# Minibinder design against a Campylobacterota porin family protein

Target, a porin family protein from Campylobacterota: MYWKKILLSSLLVTGFLQAETGIGLDINNEDVELIGEVNFNSLADYSSGTTYVISGTYLYSGANDNDNGEHLFTLGFSGQNDLPGVEGLSVALGAKGVFADSFAALPLFVRANYALPLIDTIPTTSFFANFAYAPSVLTFSDGEDYSEFRIGADMEVISNTHVFVGYRNIDTDYTYGDYNFNDSFYGGLKLSF

Starting minibinder: SDPFELFEEIVVALYEAAEDADDDDLEELIEVLEAFIEVATEVLPGLADRLRAVVREIERRRQ

All structures and binding effects described here were predicted computationally, and none was measured.

## Round 1: F36H

F36H was computed to be favorable and became part of the parent sequence. In the binder's second helix, Phe36 had rested against target Leu93, Gly94 and Leu108; the smaller, more polar histidine kept the leucines but left Gly94.

The binder also shifted. Its Asp25 gained a hydrogen bond to target Ser136, and its Pro3 and Phe7 met target Tyr46 and Tyr52, respectively, while its Phe4 and Glu9 lost packing. The benefit may have come from this repositioning more than from histidine's own contacts.

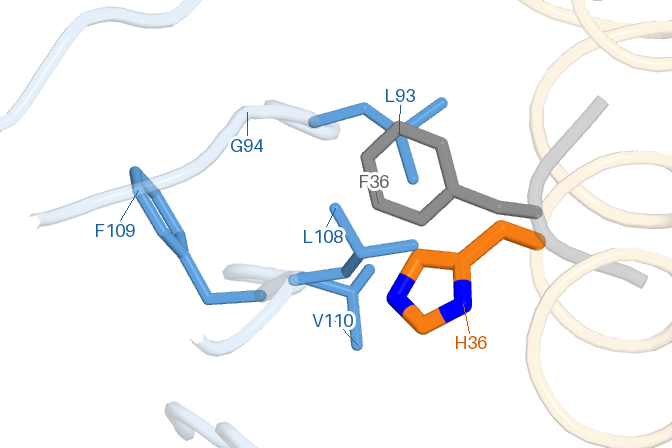
F36H near target Leu93, Gly94 and Leu108, with the old side chain gray, the new one orange and target residues blue. Dashes in these pictures mark polar contacts in a single prediction; the description keeps to bonds found in a majority of the models.

## Round 2: L29M+L47A

L29M+L47A was expected to reduce affinity sharply and was discarded. Binder Leu29, in helix 2, had lain against Val137 and Leu138 in a target loop, whereas methionine retained only Val137. In helix 3, alanine removed binder Leu47's faint contact with target Leu93. Either loss of nonpolar contact could have contributed.

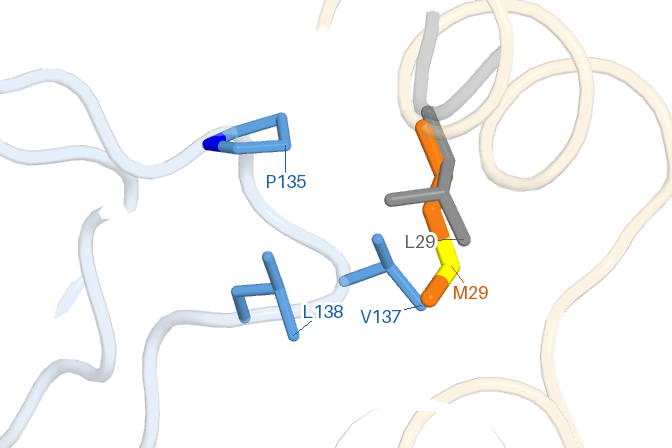
L29M beside target Pro135, Val137 and Leu138.

## Round 3: D25L+H36I

The parent sequence was retained after D25L+H36I was computed to be strongly unfavorable. Leucine could not reproduce the hydrogen bond from binder Asp25 to target Ser136 and only grazed that loop. Binder Leu29 also lost target Leu138. Binder Ile36 still met target Leu93 and Leu108, so a loosened hold on the loop was a plausible cause, although neither substitution was tested alone.

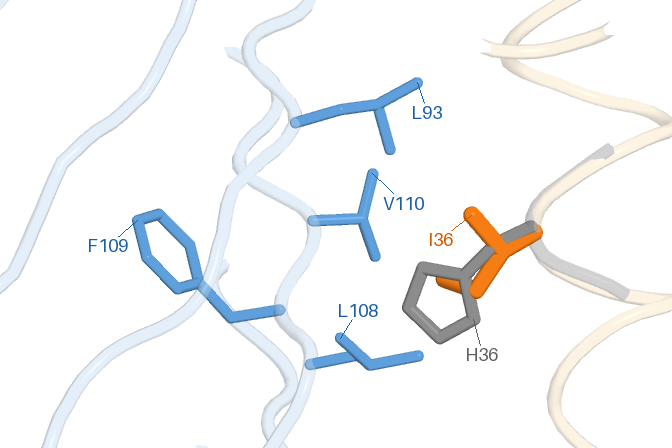
H36I with target Leu93, Leu108, Phe109 and Val110.

## Round 4: L14I

L14I was computed to be roughly neutral and was not adopted. Binder Leu14, in helix 1, had packed against target Leu138, while the beta-branched isoleucine only brushed target Leu108 and Leu138. Binder Ile10 gained target Phe77 as binder Leu29 lost target Val137, and these changes may have balanced out.

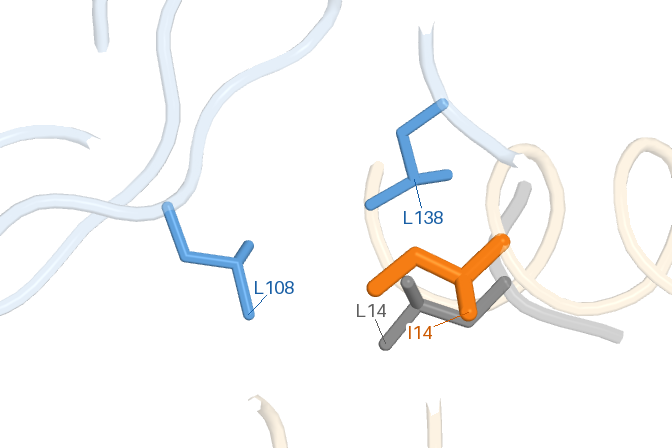
L14I near target Leu108 and Leu138.

## Round 5: F4H+A17G+A21S

A large reduction in affinity was expected from F4H+A17G+A21S, which was set aside. Binder position 4 lost its light contact with target Tyr52, and position 17 its light contact with target Leu138. Binder Gly17 and Ser21 still skimmed target Val137, and binder Glu42 gained packing against target Leu83. These modest changes did not explain the size of the penalty; glycine's flexibility may have destabilized helix 1.

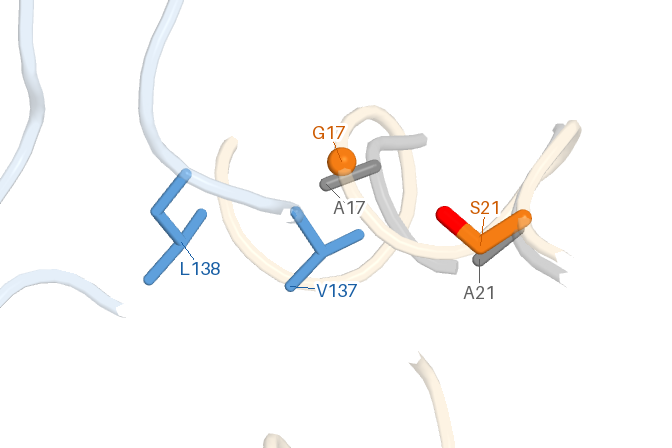
A17G+A21S beside target Val137 and Leu138.

## Round 6: L44T

L44T was computed to be highly unfavorable, leaving the parent sequence unchanged. Binder Leu44, in the loop after helix 2, had covered target Gly79 and Leu93. Glycine leaves room on a strand's surface that leucine could plausibly fill better than the shorter, polar threonine. The variant could not be placed reliably on the target, so its contacts remained unknown.

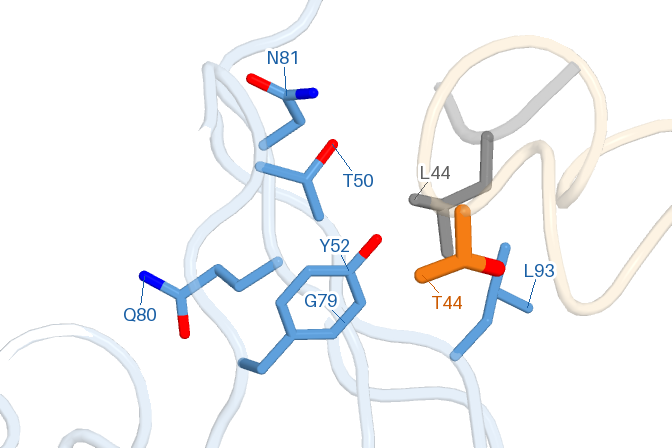
L44T with target Thr50, Gly79, Asn81 and Leu93.

## Round 7: V43F

V43F was expected to reduce affinity greatly and was rejected. At the end of binder helix 2, phenylalanine preserved valine's backbone hydrogen bond to target Asn81 and its packing against target Leu83 and Val91. However, the binder moved: its Pro3 and Phe7 left target Tyr46 and Tyr52, its Phe4 met target Tyr52 and Phe77, and its Ile10 reached target Leu106. The bulky ring may have forced a less suitable orientation.

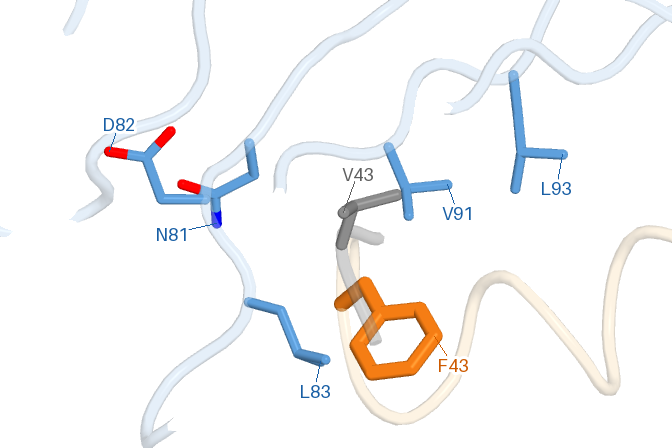
V43F among target Asn81, Leu83 and Val91.

## Round 8: L44F

Computed to be strongly unfavorable, L44F was not carried forward. Binder Phe44 kept leucine's contacts with target Gly79 and Leu93 and added target Thr50, Gln80 and Asn81. Binder Val43 traded packing against target Leu83 for Asn81, and binder Val32 reached target Leu108. The broader contact did not account for the penalty, though a flat, rigid ring may fit this site less well than leucine.

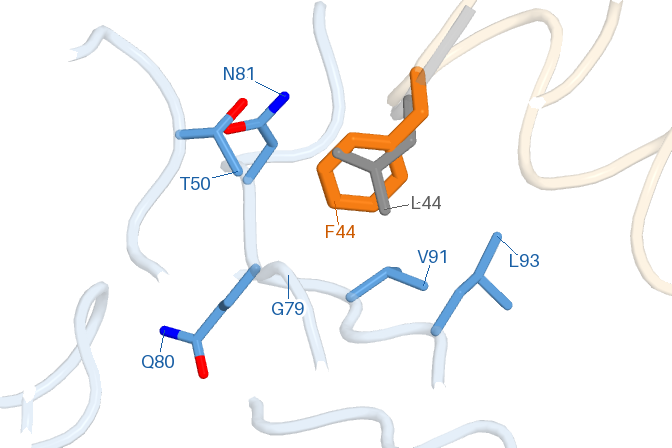
L44F near target Thr50, Gly79, Gln80, Asn81 and Leu93.

## Round 9: V43L+L44N+L47V

V43L+L44N+L47V was expected to reduce affinity severely, and the parent sequence stood. The original binder residues had touched a largely nonpolar patch including target Gly79, Leu83, Val91 and Leu93. No dependable binding arrangement emerged for the variant. Polar asparagine at binder position 44 was a reasonable suspect given round 6, but its effect could not be separated from the others.

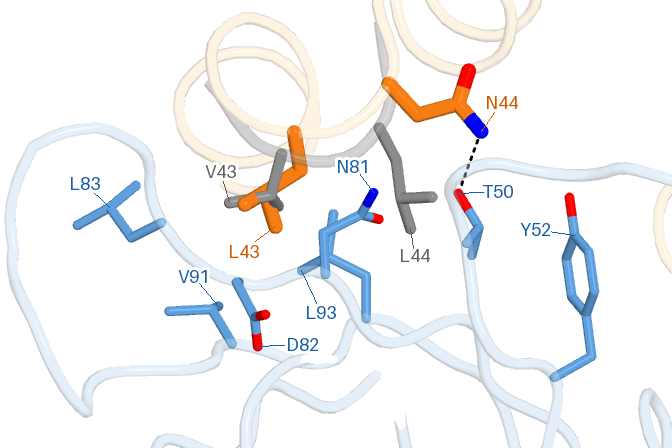
V43L+L44N with target Asn81, Leu83, Val91 and Leu93.

## Round 10: L14I+A35F+E42K

L14I+A35F+E42K was expected to enhance affinity, and all three substitutions joined F36H in the parent sequence. In binder helix 2, Phe35 lightly touched target Val110, where alanine had made no persistent contact. Binder Lys42 packed against target Leu83, perhaps through its long aliphatic stem, whereas glutamate had only grazed Leu83 and Pro84.

As in round 4, binder Ile14 eased away from target Leu138 and binder Ile10 gained target Phe77. Because L14I alone had been neutral, the gain probably involved A35F, E42K or the combination.

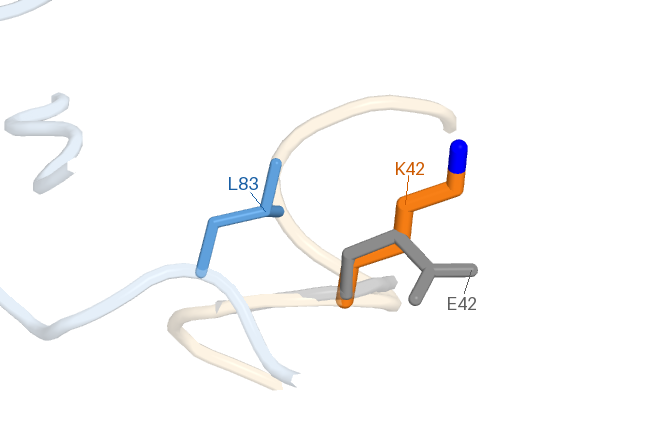
E42K beside target Leu83.

## Round 11: A17L+H36F+L44A

A17L+H36F+L44A was computed to be very unfavorable and was dropped. Binder Leu17 kept alanine's contact with target Phe140 but lost Val137. The restored binder Phe36 spread beyond target Leu108 to Leu93, Phe109 and Val110, while binder Ala44 gave up target Thr50, Gly79 and Leu93.

Binder Asp25 also lost its hydrogen bond to target Ser136, and binder Leu6 and Ile10 left target Phe40 and Phe77, respectively. These scattered losses apparently outweighed any benefit from the larger ring.

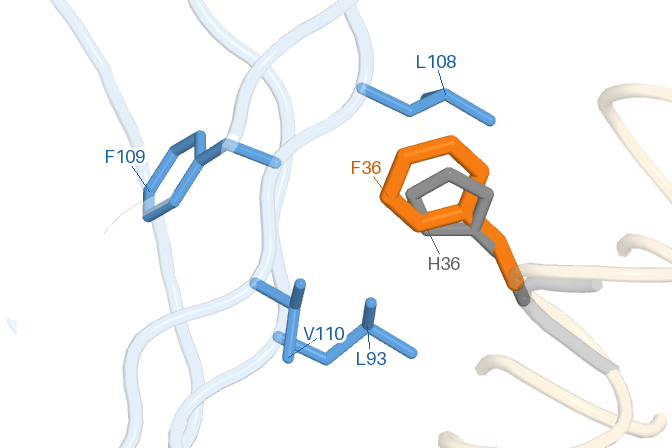
H36F with target Leu93, Leu108, Phe109 and Val110.

## Round 12: F4Y+L29T

F4Y+L29T was expected to reduce affinity, so neither substitution was kept. Binder Tyr4 made only glancing contact with target Tyr52, as phenylalanine had. Binder Thr29 lost leucine's packing against target Leu138 and merely brushed Pro135 and Val137. Although binder Ile14 moved onto target Leu138, the shorter, more polar residue at position 29 seemed the likelier cause.

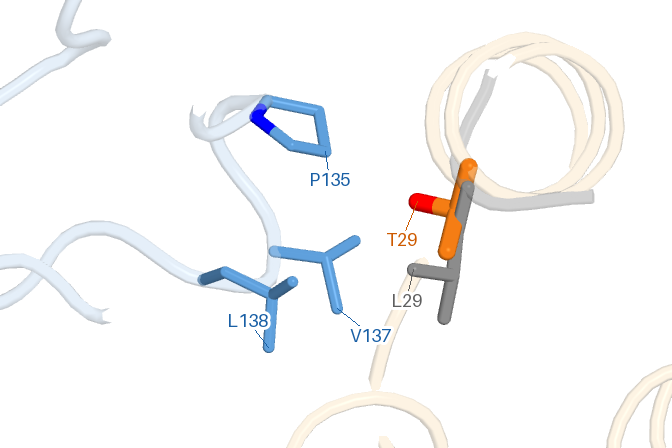
L29T near target Pro135, Val137 and Leu138.

## Round 13: A18E+L29K+L44M

The computed effect of A18E+L29K+L44M was strongly unfavorable, and the parent sequence remained. Binder Ala18 had skimmed target Val137, binder Leu29 had met target Leu138, and binder Leu44 had covered target Thr50, Gly79 and Leu93. The variant's placement was too uncertain to assign contacts. New charges beside a hydrophobic target loop may have been costly, as may the replacement of Leu44.

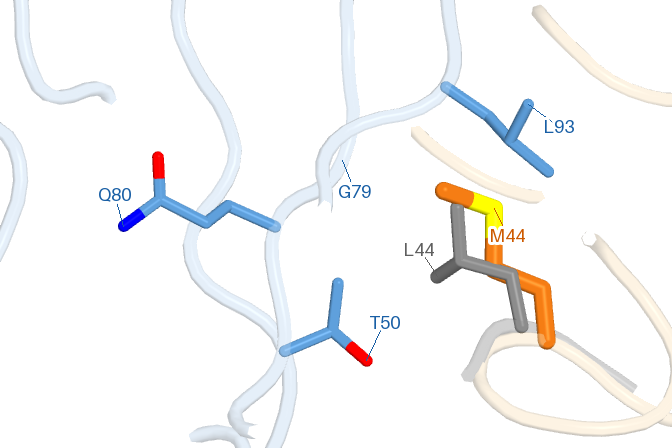
L44M with target Thr50, Gly79, Gln80 and Leu93.

## Round 14: L29A+L47M

L29A+L47M was expected to reduce affinity steeply and was not retained. Binder Leu29 had rested on target Leu138, while binder Leu47 had scarcely reached target Leu93. No reliable complex was predicted for the variant. Alanine was probably too short to replace Leu29, but a contribution from L47M could not be excluded.

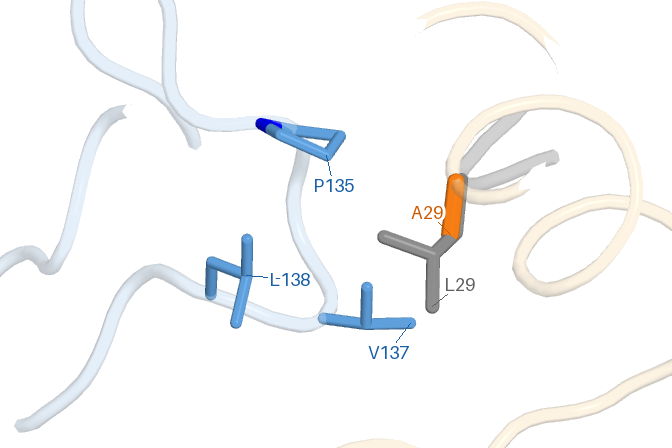
L29A beside target Pro135, Val137 and Leu138.

## Round 15: L6I+V39I

L6I+V39I was computed to be favorable, and both substitutions entered the parent sequence. In helix 1, binder Ile6 kept leucine's contacts with target Phe40 and Phe77. In helix 2, binder Ile39 stayed on target Leu93 as valine had. The unchanged partners left the gain unexplained, although altered branching or the extra methylene group may have improved the fit.

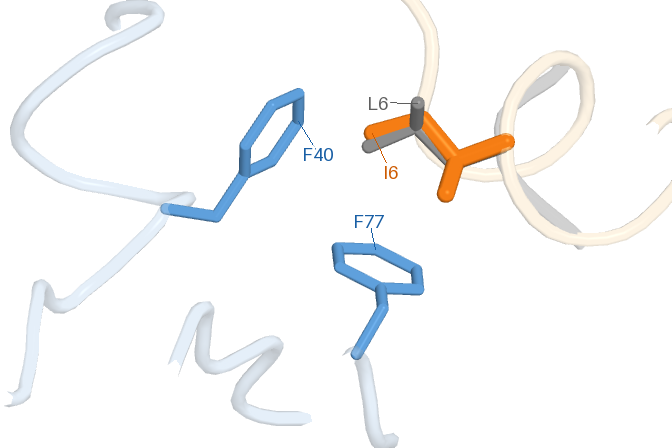
L6I near target Phe40 and Phe77.

## Final design

The best design carried L6I+L14I+A35F+H36+V39I+E42K, with His36 coming from F36H, and was computed to be far more favorable than the start, with a confidently predicted interface.

Final sequence: SDPFEIFEEIVVAIYEAAEDADDDDLEELIEVLEFHIEIATKVLPGLADRLRAVVREIERRRQ

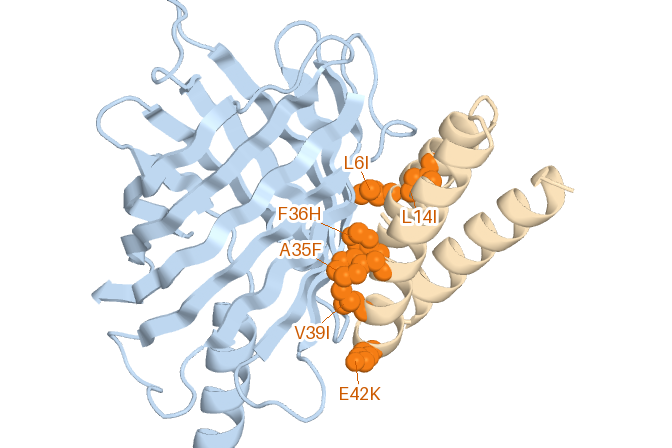
The final complex, with the target pale blue, the binder pale orange and side chains that differ from the start as orange spheres.

## What this target wants from a binder

The predictions favored mostly medium-sized aliphatic side chains against the target's nonpolar surface. Binder Leu44 over target Gly79 and Leu93 had the clearest support: threonine and phenylalanine were each strongly unfavorable alone, as was every combination that replaced it. Next to it, compact Val43 was preferred to phenylalanine, with its backbone hydrogen-bonded to target Asn81.

At the target's Pro135–Leu138 loop, the models favored binder Leu29 for packing and Asp25 for a hydrogen bond to target Ser136, although both inferences came from combined substitutions. Histidine was preferred to phenylalanine at binder position 36, near target Leu108. Binder Pro3, Ile6 and Phe7 covered the aromatic patch around target Phe77. Binder Ile6 with Ile39, and Phe35 with Lys42 and Ile14, were favored only as groups.

The predictions argued against short or polar residues at binder positions 29 and 44, aromatic bulk at 43 and 44, and possibly glycine within helix 1. Reaching more target residues did not by itself enhance predicted affinity.